Fitting a Helical Minibinder to a Fusobacterium PRD Domain-Containing Protein

A surface that mixes hydrocarbon with charge poses a double problem: a binder must shield the nonpolar patches from water without leaving buried polar groups unpaired. The site considered here, on a PRD domain-containing protein from Fusobacterium, was such a mixture, built mostly from helices. The binder had 64 residues and two helices.

Target sequence: MKELLKDVQTRLKMSDEEFDMYLPDAEHTTKILKEEKIEFLPDFKLVFYAHMISLAKRLKEDIALDCGDDCPEDEVEREAIEVSEKIIIPLAEKYKRDLNRMEIVLAAIQLQLAMEMQKEN

Starting binder: NEEKIRKLLQLYADALYEIVEELESYSGGGDDDEEDEDVVDWARLKRYELDFIRRAFKRALKSQ

Co-folded model of the target and the binder:
């Protein structure tokens, strides 16, 4: 895990000081993934954590992604949405931001991908 | 299940494309020298994140 997070930091070109601010958010994410028994293939794992750290930064900076009419929540299974909510709702509360449905859906797509790939194996 | 995975990959790629275009329209003003350092760093970080994600998806698709 720490090697993967160092890879994320390098790819995002984030300083040690800034990256350290988001490590607790990555640990929270890991806790929920473990509880839900969700595992990613290596390349998708790197993608998911890069997304989650970027999300934490967006929450800290109060940046909202706009989904407009094209929010694909109906394309994602309820189980994946619920796991995404378990991860993101506490983060939104930590940074004192309103919950953004697009962020919920984006993370849920990746979570469902992981779940579907586990079934294939 | 493989069809479902392909649809999800396409859904995510489409969503990322829309986000990148939206972010680029905000930063397309061309005042890089006069912009807030925080704004410049945020856009740069977002672009690296998206490029990295795109490469990882391409690699995953080839390994199927």
């Amino acid at each position: 895990m720490k090697e993967l997070l160092k890879d994320v930091q390098t790819r995002l070109k984030m300083s040690d000081e800034e990256f350290d601010m988001y490590l607790p958010d990555a640990e929270h994410t890991t806790k929920i993934l473990k509880e839900e028994k969700i595992e990613f293939l290596p390349d998708f794992k790197l993608v998911f954590y890069a997304h989650m750290i970027s999300l934490a930064k967006r929450l800290k900076e109060d940046i909202a992604l706009d989904c407009g009419d094209d929010c694909p929540e109906d394309e994602v299974e309820r189980e994946a949405i619920e796991v995404s909510e378990k991860i993101i709702i506490p983060l939104a509360e930590k940074y004192k931001r309103d919950l953004n449905r697009m962020e919920i859906v984006l993370a849920a797509i990746q979570l469902q991908l992981a779940m579907e790939m586990q079934k294939e194996n | 299940n493989e069809e479902k995975i392909r649809k999800l990959l396409q859904l995510y790629a489409d969503a990322l494309y829309e986000i990148v275009e939206e972010l680029e329209s905000y930063s397309g003003g061309g005042d890089d020298d006069e912009e807030d350092e925080d704004v410049v760093d945020w856009a740069r970080l977002k672009r690296y994140e998206l490029d990295f994600i795109r490469r990882a998806f391409k690699r995953a698709l080839k390994s199927q």

Every structure, and every gain, loss or tie described below, was a computational estimate rather than a measurement. Substitutions refer to the binder, and each mutant was compared with the parent sequence, the best design up to that point.

1. The first mutant combined K7→R + A15→L + R59→S. The starting binder had no reliable docked position, so the old residues had no assignable contacts. Carrying these substitutions, the binder was predicted to attach more firmly, and it became the parent sequence. L15 lay against target P72 and L106, while R7 and S59 found no lasting partners. Leucine plausibly supplied a nonpolar foothold, although its effect was not isolated.

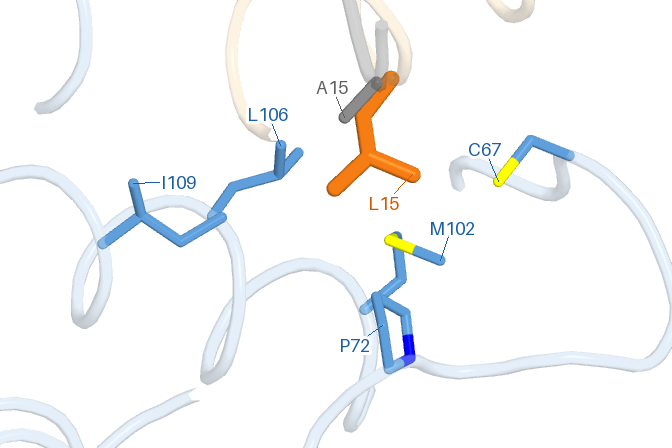
A15→L near target P72, M102 and L106, with the old side chain gray, the new one orange and target residues blue. Each close-up shows one of several predicted models, with close polar atoms joined by dashes; a bond that most other predictions lack is treated as absent in the text.

2. Y12→T replaced a first-helix tyrosine that hydrogen-bonded to target H51 and Q110 and rested against L106, I109 and Q110. The model suggested far lower affinity, and the mutant was discarded. No dependable binding geometry remained. Threonine has a hydroxyl too, but probably lacked the reach and bulk to serve these neighbours.

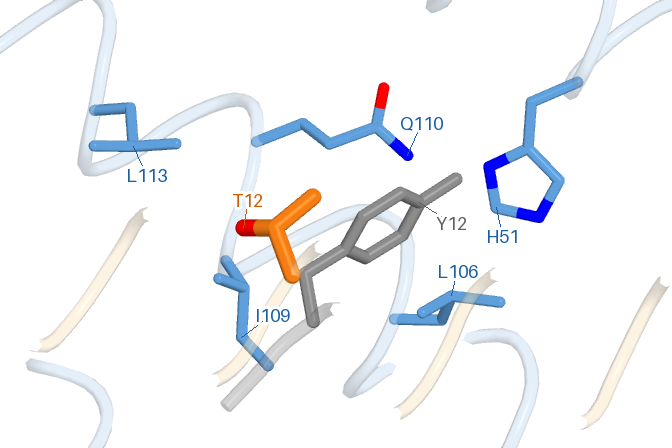
Y12→T with target H51, L106, I109 and Q110.

3. L8→M + L45→T altered one leucine lying against target I109, Q112 and L113 and another with no persistent contact. Predicted binding resembled that of the parent sequence, which was retained. M8 kept the same neighbours, suggesting tolerance for another flexible hydrophobe, and T45 stayed unengaged. The binder shifted, giving its W42 new contacts but breaking the bond from its Y12 to target H51.

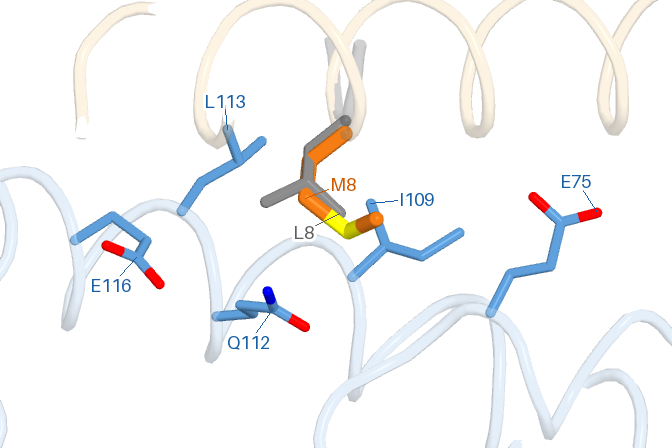
L8→M with target I109, Q112 and L113.

4. In K4→E + K46→L + F52→M, the old K4 had formed salt bridges with target E77 and E116, K46 had leaned on target I63, and F52 on target R11, L12 and A50. The combination was likely an improvement and became the parent sequence. E4 hydrogen-bonded to target Q112 but faced the two glutamates with like charge. L46 only grazed the target, and M52 kept just R11. Elsewhere, binder R7 bonded to the backbone of target E75. These mixed changes did not clearly explain the gain.

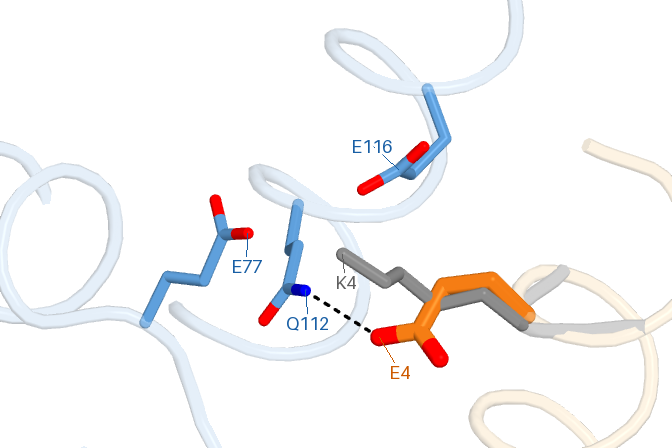
K4→E with target E77, Q112 and E116.

5. Y12→S + I19→F changed the hydrogen-bonding tyrosine and an isoleucine nestled against target L65, C67, M102 and L106. With both applied, binding was presumably much reduced, and the pair was dropped. The model could no longer place the binder reliably. As with threonine, shortening residue 12 could have sufficed, so phenylalanine at 19 could not be judged separately.

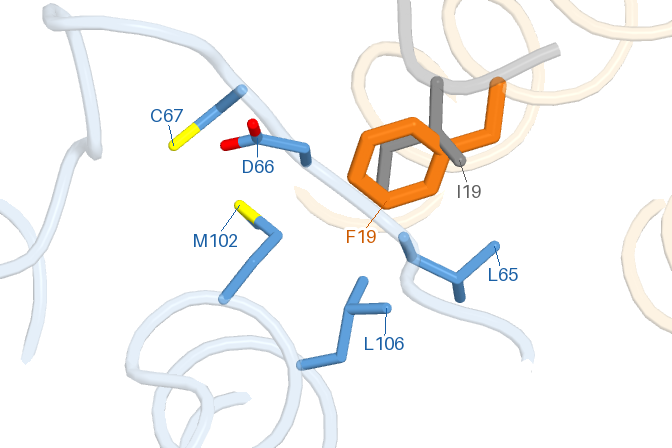
I19→F with target L65, C67, M102 and L106.

6. E18→I replaced a first-helix glutamate that just brushed target C67. The mutant was expected to attach with about equal firmness, and the parent sequence stood. Isoleucine made the same glancing contact, probably too peripheral for added hydrophobicity to matter.

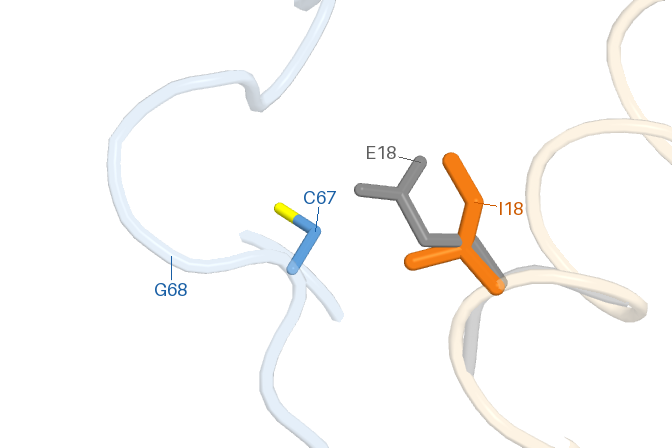
E18→I with target C67 and G68.

7. W42→I exchanged a second-helix tryptophan that lay across target S54, K57, R58 and I63. The model suggested far higher affinity, and this became the parent sequence. Isoleucine kept all those contacts except S54. Binder L45 now reached target S54 and K57, and binder D38 met target E61, although the first helix lost some packing. Removing the bulky ring may have let the second helix seat better.

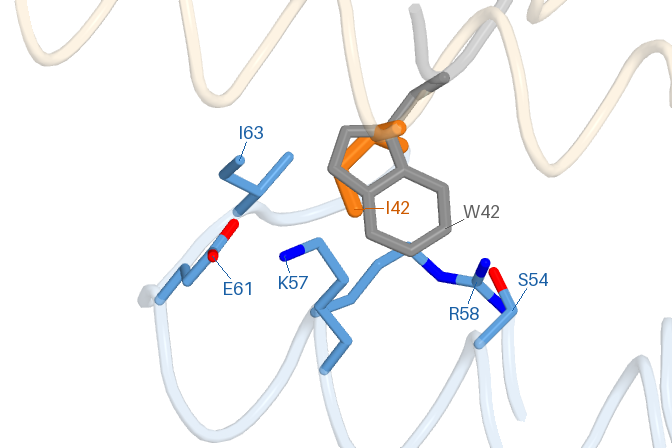
W42→I with target S54, K57, R58 and I63.

8. N1→L changed the terminal residue, whose backbone hydrogen-bonded to target E120. Computed binding trailed that of the parent sequence, so asparagine stayed. Leucine lay against target E116, K119 and E120, but the hydrogen bond disappeared. Nonpolar contact with this charged patch was apparently a poor exchange.

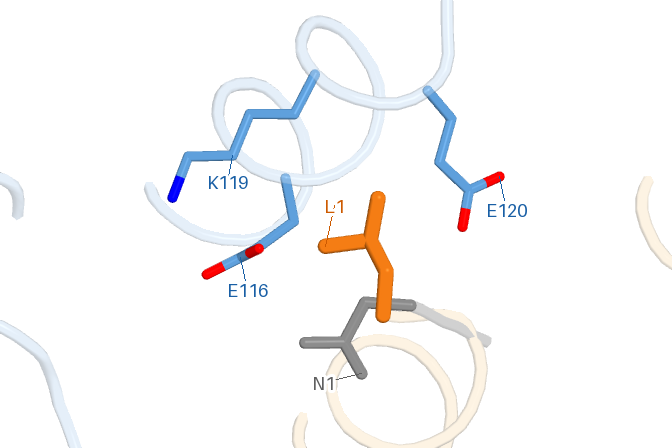
N1→L with target E116, K119 and E120.

9. N1→S + Y48→V + A56→L revisited the terminus and changed two second-helix residues: Y48, on target L12 and K13, and A56, on target D43 and F44. The set was likely a wash and was not kept. The S1 backbone bonded to target E116 and E120, V48 retained only target L12, and L56 kept alanine's partners. Binder D41 gained a salt bridge to target K57. Opposing effects may have cancelled.

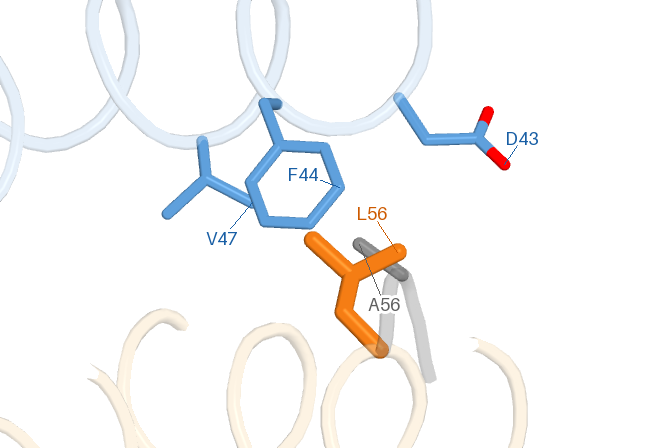
A56→L with target D43, F44 and V47.

10. A56→L was then made alone, at the same contact with target D43 and F44. With it applied, binding was presumably reduced, and alanine was retained. Leucine found no new partners, while binder E49 lost its hydrogen bond to target Q110 and binder M52 left target R11. The larger side chain may have nudged the helix away, a cost perhaps offset in the preceding mutant.

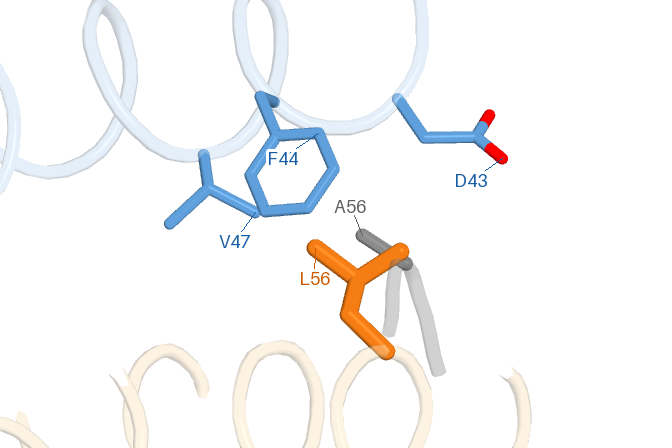
A56→L, as a single substitution, with target D43, F44 and V47.

11. N1→S + Y12→K + E49→D altered the terminus and two residues, Y12 and E49, that each hydrogen-bonded to target H51 and Q110. Carrying all three, the binder was predicted to attach far less firmly, and they were rejected. K12 reproduced tyrosine's contacts, the shorter D49 lost target Q110, and S1 scarcely met the target. Burying lysine's charge and losing a hydrogen bond could both have contributed.

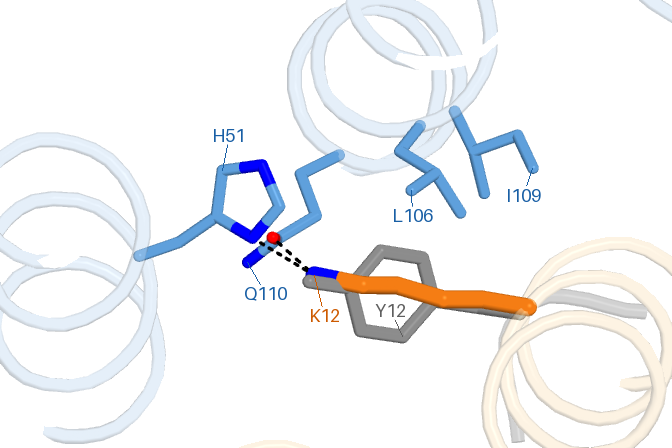
Y12→K with target H51, L106, I109 and Q110.

12. L46→A + M52→K + A60→G affected two marginal contacts, with target R58 and F44, and a methionine by now settled among target R11, L46, V47 and A50. The model suggested far lower affinity, and the parent sequence stood. No trustworthy complex emerged. Lysine in a largely nonpolar niche beside an arginine was a likely cause, though glycine might also have weakened the helix.

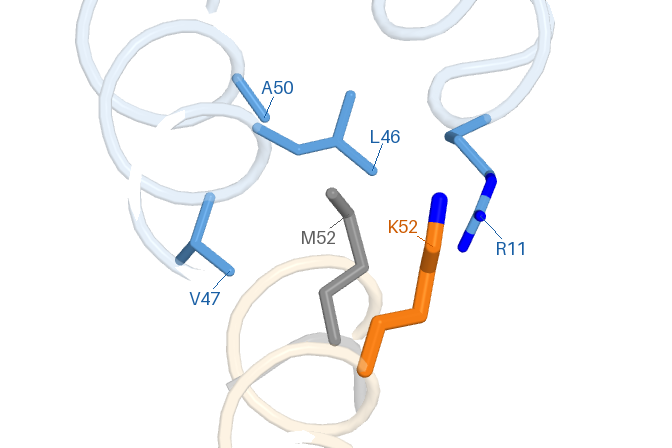
M52→K, overlaid on the parent's pose, with target R11, L46, V47 and A50.

13. E2→D + Y48→V replaced a glutamate that skimmed target E120 and the tyrosine on target L12 and K13. Predicted binding surpassed that of the parent sequence, and both were carried forward. D2 sat near the like-charged E120, and V48 made little contact. However, binder D41 paired with target K57, and binder R44 bonded to the backbone of target L12. The benefit may have been indirect, although both bonds had also appeared in the unsuccessful mutant 11.

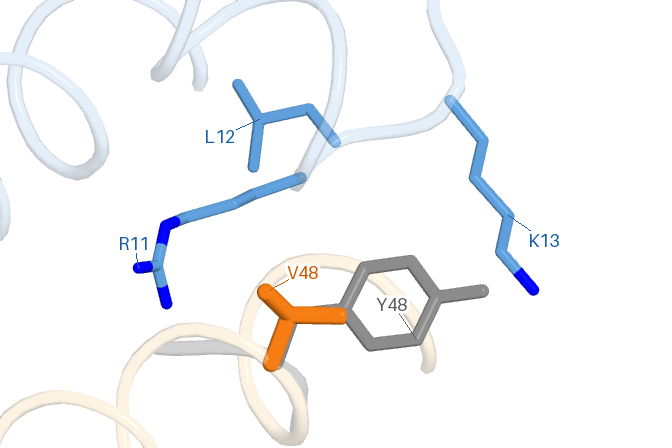
Y48→V with target R11, L12 and K13.

14. A56→L + Q64→A changed the alanine against target D43 and F44 and a terminal glutamine with no regular partner. The pair was likely a setback and was set aside. L56 kept the same neighbours and A64 remained free, but binder I5 and L16 lost packing, and binder R55 approached the like-charged target R11. This again suggested that bulk at 56 disturbed the fit.

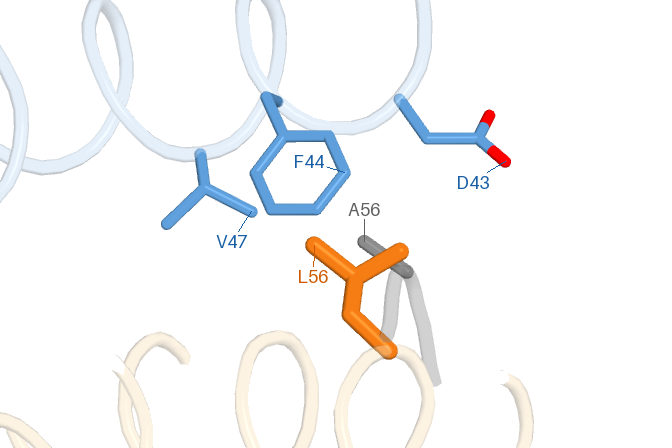
A56→L with target D43, F44 and V47.

15. D2→I + E22→S removed two acids lying near target E120 and D66, respectively. With both applied, binding was presumably maintained, and the parent sequence was kept. I2 scarcely reached E120, and S22 had no stable contact. The repulsions had probably been weak, screened by water at the rim.

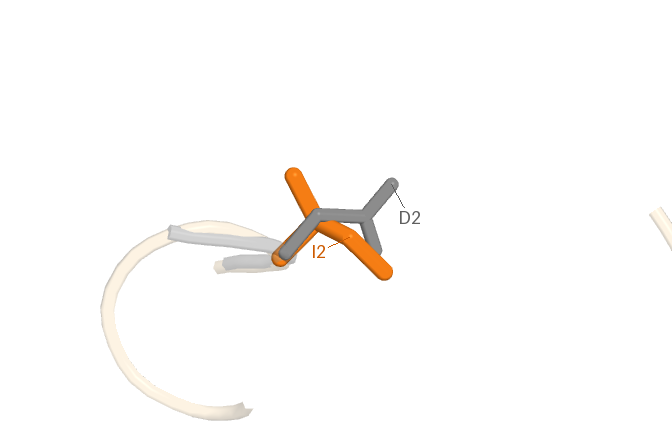
D2→I, with no target residue close enough to be drawn.

16. Y12→K + I19→N + D38→I replaced the tyrosine bonded to target H51 and Q110, the isoleucine on target L65, M102 and L106, and an aspartate against target E61. Carrying these, the binder was expected to attach less firmly, and none was adopted. K12 again matched tyrosine's contacts, and I38 touched E61 without repulsion. N19 bonded to the backbone of target D66 but lost M102 and L106. Placing polar groups on nonpolar surface probably outweighed the gains.

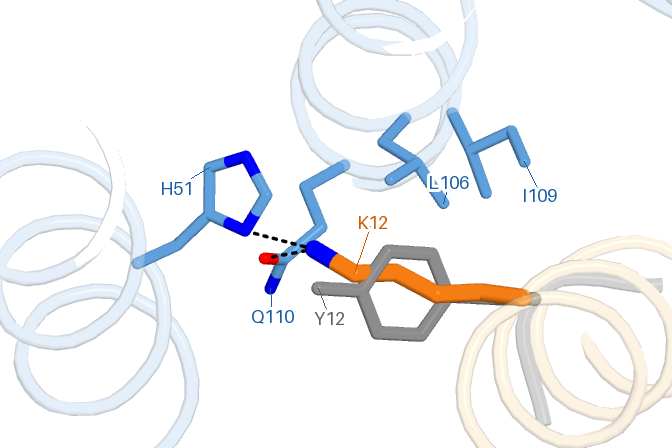
Y12→K with target H51, L106, I109 and Q110.

The best design was mutant 13, which accumulated the substitutions of mutants 1, 4, 7 and 13. It had a confidently modelled interface and was predicted to bind far better than the start.

Final binder: NDEEIRRLLQLYADLLYEIVEELESYSGGGDDDEEDEDVVDIARLLRVELDMIRRAFKSALKSQ

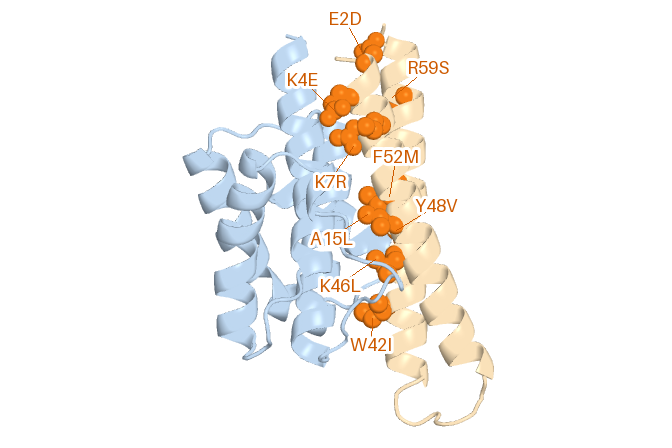
The final complex, with the target pale blue, the binder pale orange and side chains that differ from the start as orange spheres.

The predictions favored a hydrophobic face around a polar centre. Binder Y12 and E49 both hydrogen-bonded to target H51 and Q110, and every mutant lacking that tyrosine fared worse, even when lysine copied its contacts. Along the first helix, aliphatic residues at 5, 8, 15 and 19 covered the nonpolar stretch including target P72, M102, L106, I109 and L113. On the second, the favored pattern was compact isoleucine rather than tryptophan at 42, leucine at 45, methionine at 52, isoleucine at 53 and small alanine at 56. Binder R7 and D41 added salt bridges to target E75 and K57.

The models argued against shortening residue 12, enlarging 56 or placing leucine at 1 and, less certainly, against polar side chains at 19 and 52. Removing acids at rim positions 2, 18 and 22 brought no predicted benefit.